The surface covered by the binder lay mostly across the beta strands and connecting loops of a CarD family transcriptional regulator from a Myxococcales bacterium, with a helical region at one edge. The binder was a nanobody of 118 residues.

Target sequence, possibly one domain of the protein: MERFSVGDLAVYQDQGVGQITDVGRLELAGASLEVYTVVMQHSGAIVRVPTHKAAAVGLRGLTPRTQVGSVFEILRSKAEKPREKTWNRRYRVYTERLRTGELGEIAKVLRDLEQLRRDKDELSYGERQMLEQARGLVVQEVAKVTGRDESEVADEVAALCRTQVAA

Starting nanobody: QVQLQESGGGLVQPGGSLRLSCIASGRTSDIIYMGWFRQVPGKERTFVSGIISVNGSTYYVNSVKGRFTISRDRAKNTVYLQMNSLKPEDTAVYYCAANLRGDLDYYWGQGTQVTVSS

Folding the sequences together gives this model.
């Protein structure tokens, strides 16, 4: 299991990219545990994660730059029809992918919801919120990994998804 | 306990510059992170920039990257926000924030108004 150092970037669950601001022992629920303190970039929220359970609670490193191309290929690929028939069941699947999935899994959620948006006149509130969340997560991480502006990456992601819908 | 005192806000034309300062006092040796948030009336406070105490690593929200620079003077327990190329959408109350080791929340200053208008 990889350890993080102060200054490292990480992704926490479905909250996006944060920075490790401290690694140290804290008293939590009566036990002294080593924790990462993470400040989320967009919200500024403080998250503390036991170092020995970091991966299990959804703290991961950034996707390697060399894998961004495969993430983009996912966005261009044909959307998968969901196995789950109701939104509540699909919501649980999508939420889990956003919270624990690598960037490719998040990209699949974005791809599939963009196709759903094309297939319908209008997404429901829940569908639209999930789509925007998935898009934000992909754009934020890719921009950070590649050193590019988020607005530039957002435009590229939109174009890739539009191509997939047109095919 | 930490007390934070901001200064340097004001009225400026679009394209202009301001430098905000935040002086920390009290248990400053326990500070692990300092930063700036801003708030527009009727909206929630949002993150602008931050700096890690131990190694000086800095962060910026994308809308200010390239225009704002956070820095510090460790001897004076002071953090600065140099704001260049200011835009009307930067108009807000700017709050200094500090996170101390062991605390779950930020300590906040009282805020300083920045207004960008022609």
């Amino acid at each position: 299991m990889e350890r993080f150092s102060v200054g490292d970037l990480a992704v926490y669950q479905d909250q996006g990219v944060g920075q490790i601001t401290d690694v140290g022992r804290l008293e939590l629920a009566g036990a002294s545990l080593e924790v990462y303190t993470v400040v989320m970039q967009h919200s500024g929220a403080i998250v503390r994660v036991p170092t020995h359970k970091a991966a299990a609670v959804g703290l991961r490193g950034l996707t390697p730059r060399t894998q961004v191309g495969s993430v983009f290929e996912i966005l261009r690929s044909k959307a998968e029809k969901p196995r789950e028939k109701t939104w509540n069941r699909r919501y649980r699947v999508y939420t889990e992918r956003l919270r624990t999935g690598e960037l490719g899994e998040i990209a699949k959620v974005l791809r599939d919801l963009e196709q759903l948006r094309r297939d319908k006149d209008e997404l429901s509130y829940g569908e639209r919120q999930m789509l925007e969340q998935a898009r934000g997560l992909v754009v934020q991480e890719v921009a950070k990994v590649t050193g590019r502006d988020e607005s530039e990456v957002a435009d590229e992601v939109a174009a890739l998804c539009r191509t997939q819908v047109a095919a | 306990q930490v007390q934070l005192q901001e200064s340097g806000g004001g009225l400026v034309q679009p394209g202009g510059s301001l430098r905000l300062s935040c002086i920390a006092s009290g248990r400053t040796s326990d500070i692990i992170y300092m930063g700036w948030f801003r708030q527009v009336p009727g909206k929630e406070r949002t993150f602008v920039s931050g700096i890690i105490s131990v190694n000086g690593s800095t962060y910026y929200v994308n809308s200010v990257k390239g225009r704002f620079t956070i820095s510090r003077d460790r001897a004076k327990n002071t953090v600065y926000l140099q704001m260049n190329s200011l835009k009307p959408e930067d108009t807000a109350v700017y709050y200094c924030a500090a996170n101390l080791r062991g605390d779950l929340d930020y300590y906040w200053g009282q805020g300083t108004q920045v207004t960008v208008s022609s």

Residues are numbered sequentially along each chain, without an antibody numbering scheme. Every structure and every effect on binding described here came from computation, and none was measured.

In the starting model, the nanobody's three binding loops (CDR1, CDR2 and CDR3) lay over the target's Val6, Thr21, Val39 and Ile46, with the polar Gln19, Asp22 and Arg48 alongside. Its framework met the target's Gln41 and Gly44. Each step made one or two swaps in the best design so far, called the parent, and was judged against it.

## Step 1: Position 52

Leucine in place of Ile52 amounted to a downgrade in predicted binding. In the parent, this CDR2 isoleucine rested against the target's Val6, Gln19 and Thr21, but the variant could not be placed reliably on the target. The two side chains are equally large and similarly greasy, so the position of the branch may have mattered.

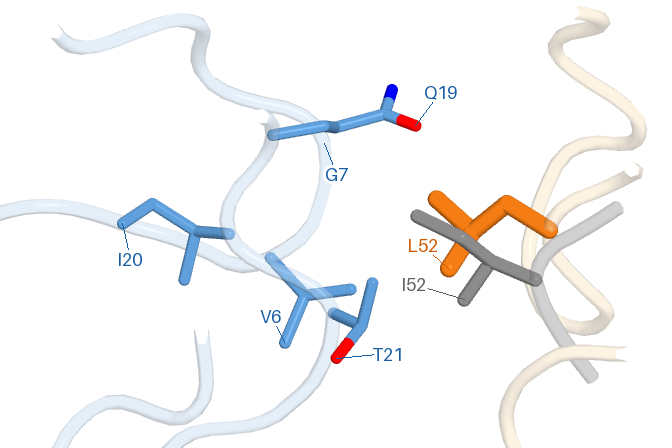
Leucine in place of Ile52, with the old side chain gray, the new one orange, and the target's Val6, Gln19 and Thr21 among the blue residues. These views use one predicted model apiece and draw its polar contacts as dashes; some don't hold up in repeat predictions, and the text doesn't count them.

## Step 2: Position 106

Tryptophan in place of Tyr106 was flagged for a large predicted loss of affinity. This CDR3 tyrosine had hydrogen-bonded to the backbone of the target's Gly44 while leaning on Gly44 and Ile46. The variant had no dependable pose. Tryptophan is bulkier and lacks the hydroxyl, so it plausibly spoiled both fit and bond.

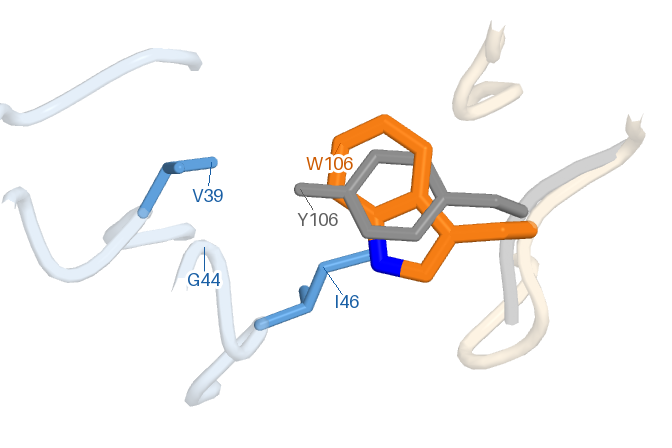
Tryptophan in place of Tyr106, overlaid on the parent's pose near the target's Val39, Gly44 and Ile46.

## Step 3: Position 106

Once serine stood in place of Tyr106, the modelled interaction was undermined. No trustworthy arrangement of the complex emerged. Serine kept a hydroxyl, but probably on too short a side chain to reach the target's Gly44 or cover Ile46.

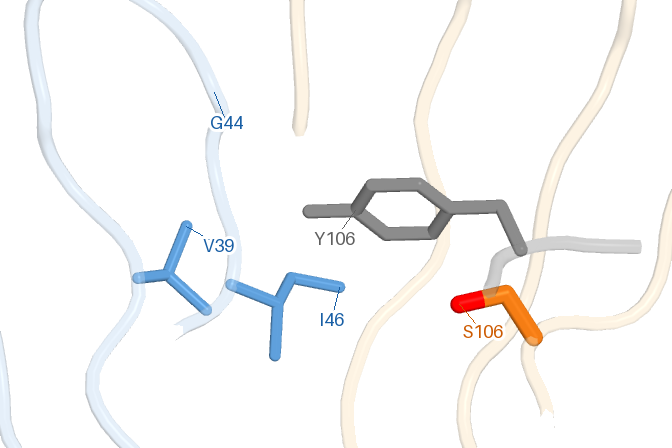
Serine in place of Tyr106, beside the target's Val39, Gly44 and Ile46.

## Step 4: Position 106

Leucine in place of Tyr106 likely made a looser binder than the parent, by prediction. Its placement was again uncertain. Leucine could offer a nonpolar surface to the target's Ile46 but no side-chain hydrogen bond to Gly44, suggesting that greasiness alone was insufficient.

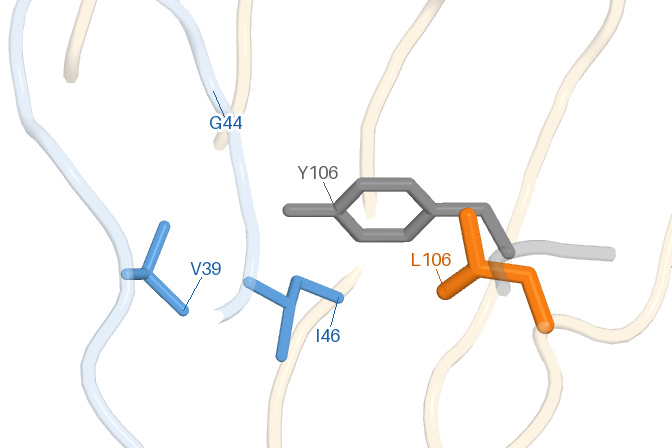
Leucine in place of Tyr106, with the target's Val39, Gly44 and Ile46.

## Step 5: Position 99

The variant with serine in place of Asn99 behaved as a compromised binder in the calculations. The CDR3 asparagine had touched the target's Ile46, whereas the variant's pose was unresolved. A shorter side chain may have left a gap or supported the loop less well.

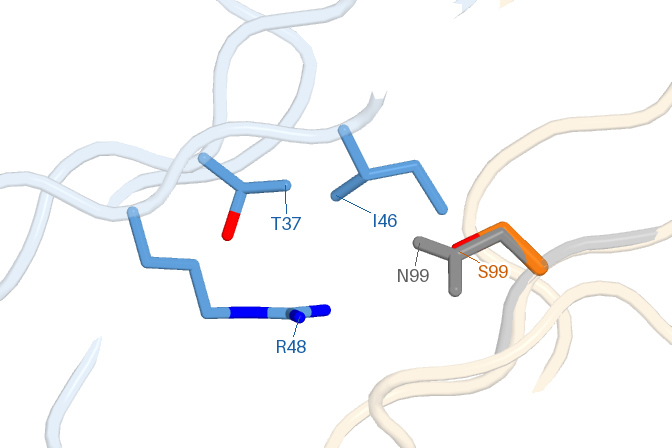
Serine in place of Asn99, overlaid on the parent's pose near the target's Thr37, Ile46 and Arg48.

## Step 6: Position 106

Methionine in place of Tyr106 counted as a severe downgrade in predicted binding. The model gave no firm position for this variant. Methionine's flexible chain has neither a flat ring nor a hydroxyl to offer the target's Gly44 and Ile46, though the contacts did not explain why it fared worse than leucine.

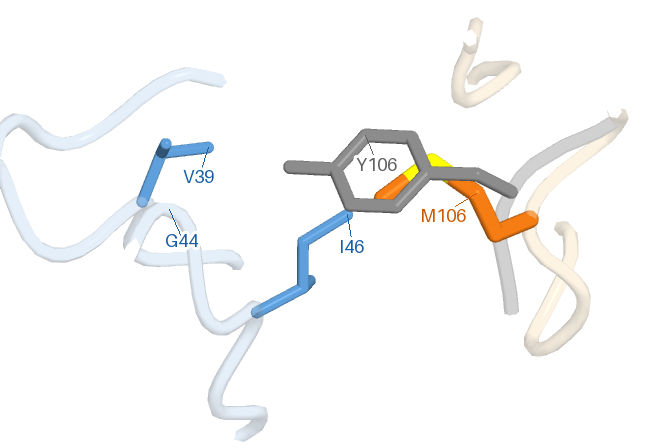
Methionine in place of Tyr106, next to the target's Val39, Gly44 and Ile46.

## Step 7: Positions 55 and 106

Glycine in place of Asn55, with phenylalanine in place of Tyr106, raised a flag for a large predicted affinity loss. Asn55, in CDR2, had only grazed the target's Val6 and Gly7, and the variant lacked a credible pose. Phenylalanine removed the hydroxyl that could bond to the target's Gly44, but glycine may also have loosened CDR2, so neither swap could be blamed alone.

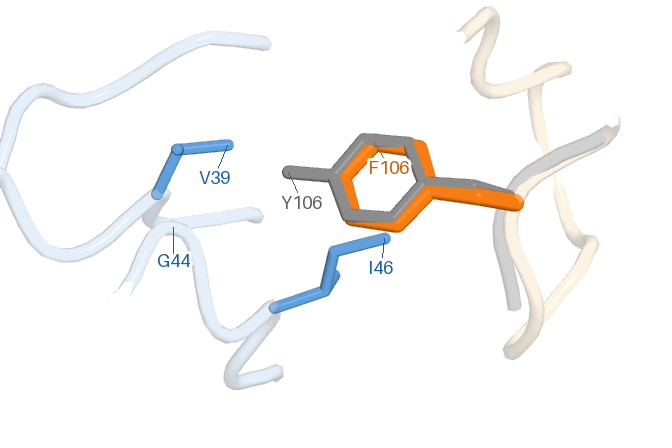
Phenylalanine in place of Tyr106, overlaid on the parent's pose by the target's Val39, Gly44 and Ile46.

## Step 8: Positions 54 and 99

With threonine in place of Val54 and arginine in place of Asn99, the computed interaction was badly undermined. The parent's contacts, from Val54 in CDR2 to the target's Val6 and from Asn99 to its Ile46, gave way to an uncertain pose. Threonine added polarity at a nonpolar contact, and arginine added bulk and positive charge near the target's Arg48. Either could have hurt.

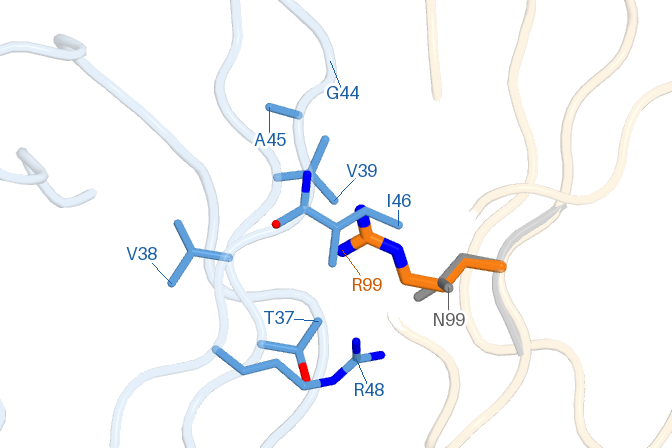
Arginine in place of Asn99, overlaid on the parent's pose near the target's Thr37, Val39, Ile46 and Arg48.

## Step 9: Positions 54 and 106

Isoleucine in place of Val54, together with leucine in place of Tyr106, likely loosened binding, according to the prediction. No convincing complex was found. The leucine had already been a setback alone, and a larger nonpolar residue facing the target's Val6 did not rescue it.

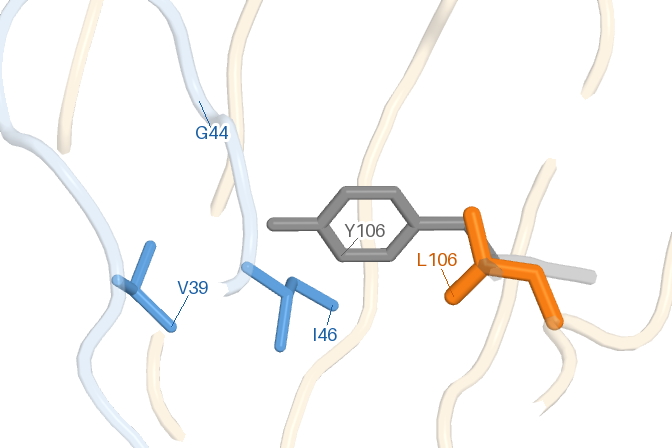
Leucine in place of Tyr106, shown with the target's Val39, Gly44 and Ile46.

## Step 10: Position 33

The variant with histidine in place of Tyr33 behaved as an improved binder in the model. This CDR1 position lay against the target's Thr21 and Val39 both before and after, while the binder's Tyr59 lost its contact with the target's Leu9. The contacts did not explain the gain, although a smaller ring may have fitted more comfortably. This design became the parent.

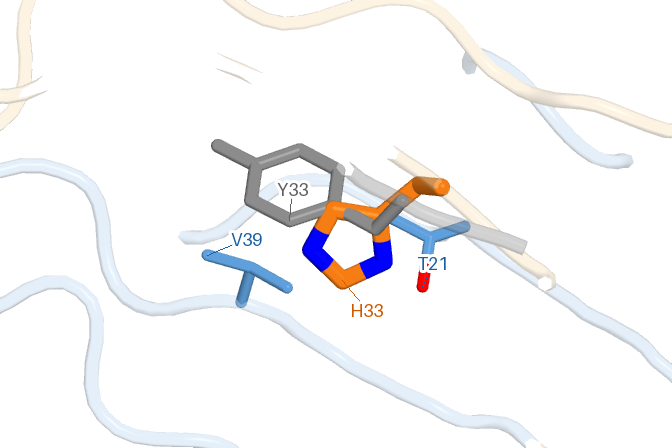
Histidine in place of Tyr33, against the target's Thr21 and Val39.

## Step 11: Position 103

Glutamate in place of Asp103 amounted to a neutral swap for predicted binding. Both residues made a backbone hydrogen bond from CDR3 to the target's Arg48, a contact that need not depend on side-chain length. The parent was unchanged.

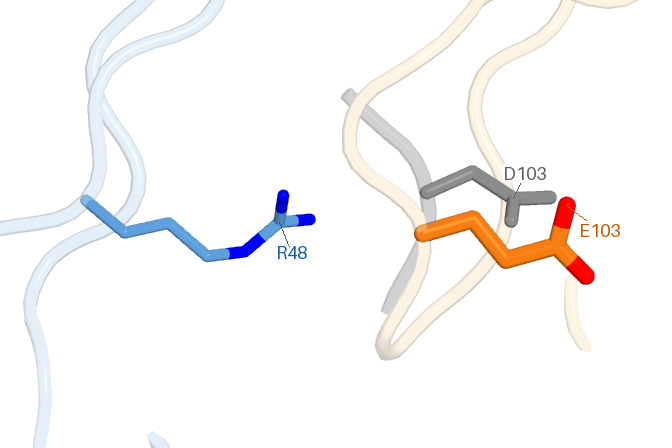
Glutamate in place of Asp103, beside the target's Arg48.

## Step 12: Position 103

Serine in place of Asp103 was flagged as probably making no difference to computed affinity. The backbone bond to the target's Arg48 survived again. Negative charge here apparently contributed little, despite the neighbouring arginine, and the swap was not kept.

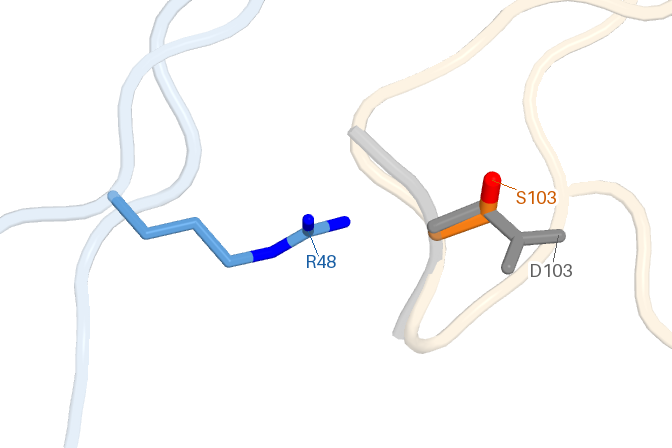
Serine in place of Asp103, beside the target's Arg48.

## Step 13: Position 52

Once lysine was in place of Ile52, the predicted interaction was sharply weakened. Isoleucine had nestled against the target's Val6 and Thr21, but the variant could not be positioned with confidence. Putting a charge into this contact was probably costly, and with the leucine result it suggested a site sensitive to both shape and polarity.

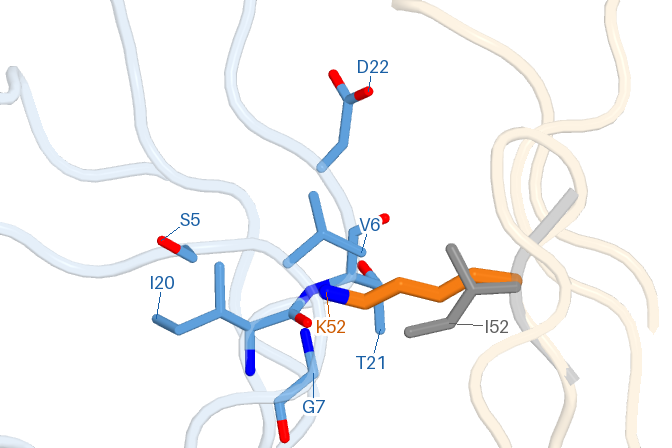
Lysine in place of Ile52, overlaid on the parent's pose near the target's Val6, Thr21 and Asp22.

## Step 14: Position 57

Aspartate in place of Ser57 likely made a tighter binder than the parent, by prediction. The CDR2 serine had no consistent partner, whereas aspartate hydrogen-bonded to the target's Gln19. A carboxylate readily accepts a bond from a glutamine amide, which plausibly explained the gain. The swap was carried forward alongside His33.

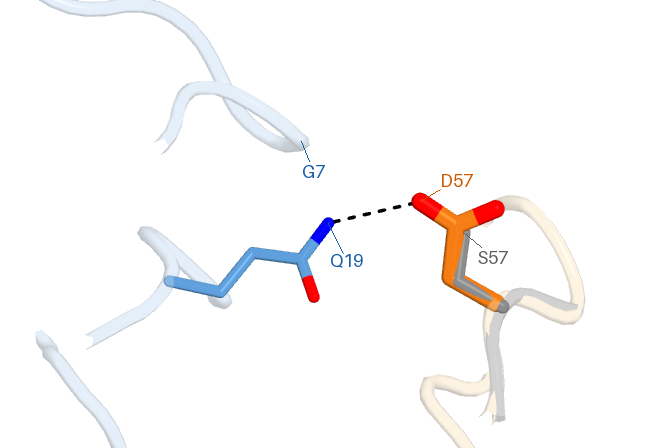
Aspartate in place of Ser57, with the old binder overlaid on the new pose near the target's Gly7 and Gln19.

## Step 15: Positions 57 and 103

The variant with tyrosine in place of Asp57 and glutamate in place of Asp103 behaved as a poorer binder in the model. Tyrosine lost the bond to the target's Gln19 and found no lasting substitute, while glutamate kept the backbone bond to its Arg48. Since glutamate alone had been neutral in an earlier parent, position 57 was the likelier cause. Neither swap was kept.

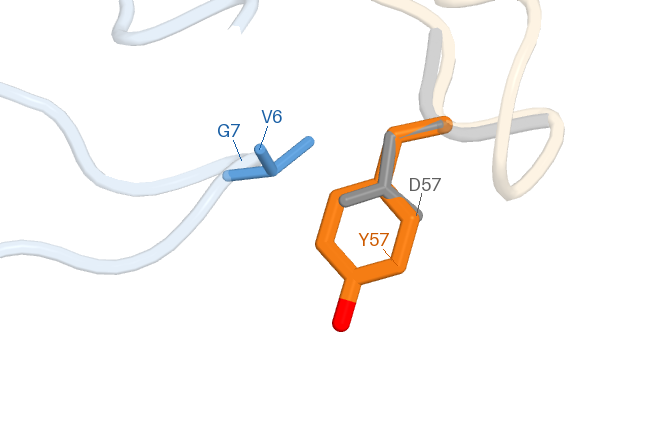
Tyrosine in place of Asp57, with the old binder overlaid on the new pose near the target's Val6 and Gly7.

## Step 16: Positions 59 and 103

Tryptophan in place of Tyr59, with glutamate in place of Asp103, counted as an upgrade in predicted binding. In CDR2, tryptophan covered the target's Val39 and Gln41 as tyrosine had, perhaps more fully with its broader ring. Glutamate retained the backbone bond to the target's Arg48, although a hydrogen bond that the binder's Asn99 made to Arg48 in this parent disappeared. Glutamate's earlier neutrality pointed toward tryptophan, but tryptophan was never tried alone. Both swaps entered the parent.

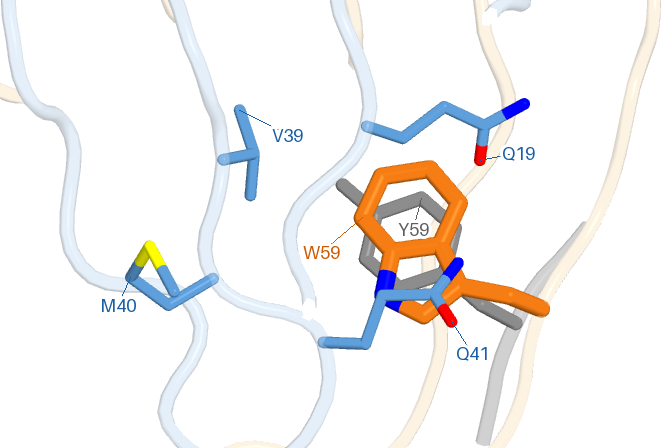
Tryptophan in place of Tyr59, among the target's Gln19, Val39, Met40 and Gln41.

## Step 17: Position 33

Tyrosine in place of His33 was flagged for a predicted loss of affinity. In this parent, histidine reached the target's Ile46 as well as Thr21 and Val39, and tyrosine kept only the latter pair. Elsewhere, the binder's Asn62 parted from the target's Glu150 and its Leu104 from Arg48. An unfavorable approach of the binder's Lys65 to the target's Lys144 also vanished. Such scattered changes suggested that the larger ring shifted the whole nanobody. Histidine stayed.

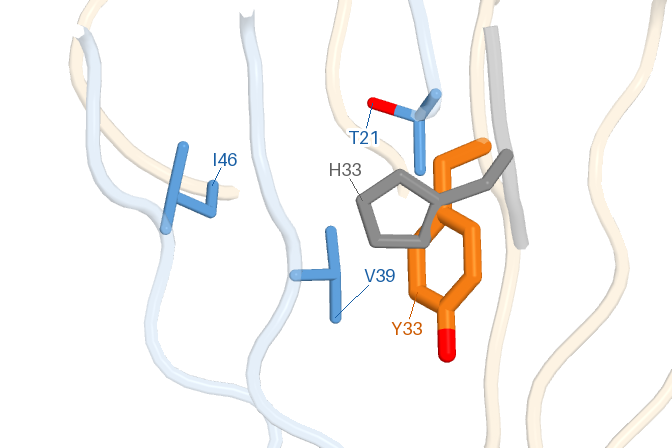
Tyrosine in place of His33, by the target's Thr21, Val39 and Ile46.

## Step 18: Positions 99 and 102

With lysine in place of Asn99 and asparagine in place of Gly102, the modelled interaction was greatly weakened. Asn99 had rested on the target's Ile46, and Gly102 had just brushed its Leu26 and Arg48. The variant had no reliable pose. Lysine may have been repelled by Arg48, or losing glycine may have strained CDR3, and this step could not separate the two.

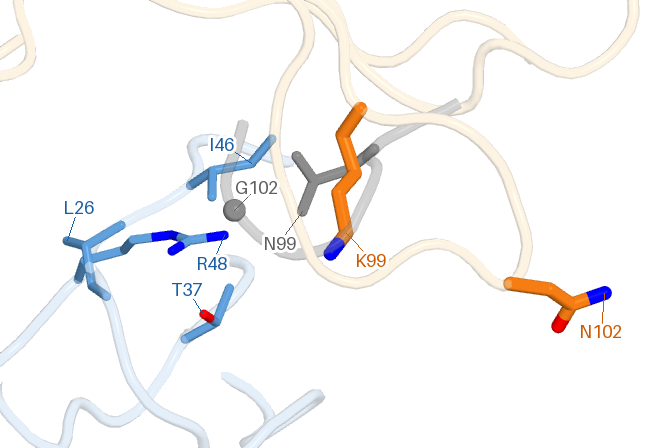
Lysine in place of Asn99 and asparagine in place of Gly102, near the target's Leu26, Thr37, Ile46 and Arg48.

## What the predictions favored

The best design came from step 16 and carried His33, Asp57, Trp59 and Glu103. Its predicted binding was far better than that of the start, and its interface was modelled with confidence.

Final nanobody: QVQLQESGGGLVQPGGSLRLSCIASGRTSDIIHMGWFRQVPGKERTFVSGIISVNGDTWYVNSVKGRFTISRDRAKNTVYLQMNSLKPEDTAVYYCAANLRGELDYYWGQGTQVTVSS

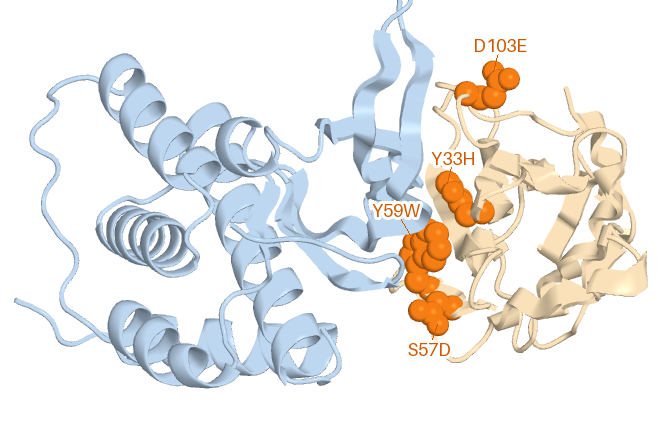
The final complex, with the target pale blue, the binder pale orange and the side chains that differ from the start as orange spheres.

On this target, the predictions favored close-fitting rings and nonpolar side chains, bordered by hydrogen bonds. At binder position 106 they favored tyrosine, lying on the target's Ile46 and bonding to the Gly44 backbone. Position 33 suited a compact histidine over the target's Thr21, Val39 and Ile46, and position 52 suited isoleucine against its Thr21. Position 57 did best with an acceptor, aspartate, for the target's Gln19, and position 59 probably benefited from a broad aromatic over its Val39 and Gln41. Position 99 was best left as asparagine, while position 103 accepted aspartate, glutamate or serine.

The final model also retained a salt bridge from the binder's Arg101 to the target's Asp22, and framework contacts from Phe37 and Phe47 to the target's Gly44, though no swap tested these. The predictions argued against replacing the binder's Tyr106, changing shape or adding charge at 52, and giving up the bond from 57. Long, positive side chains at 99 also looked risky, with the caution that they were only tried alongside other swaps.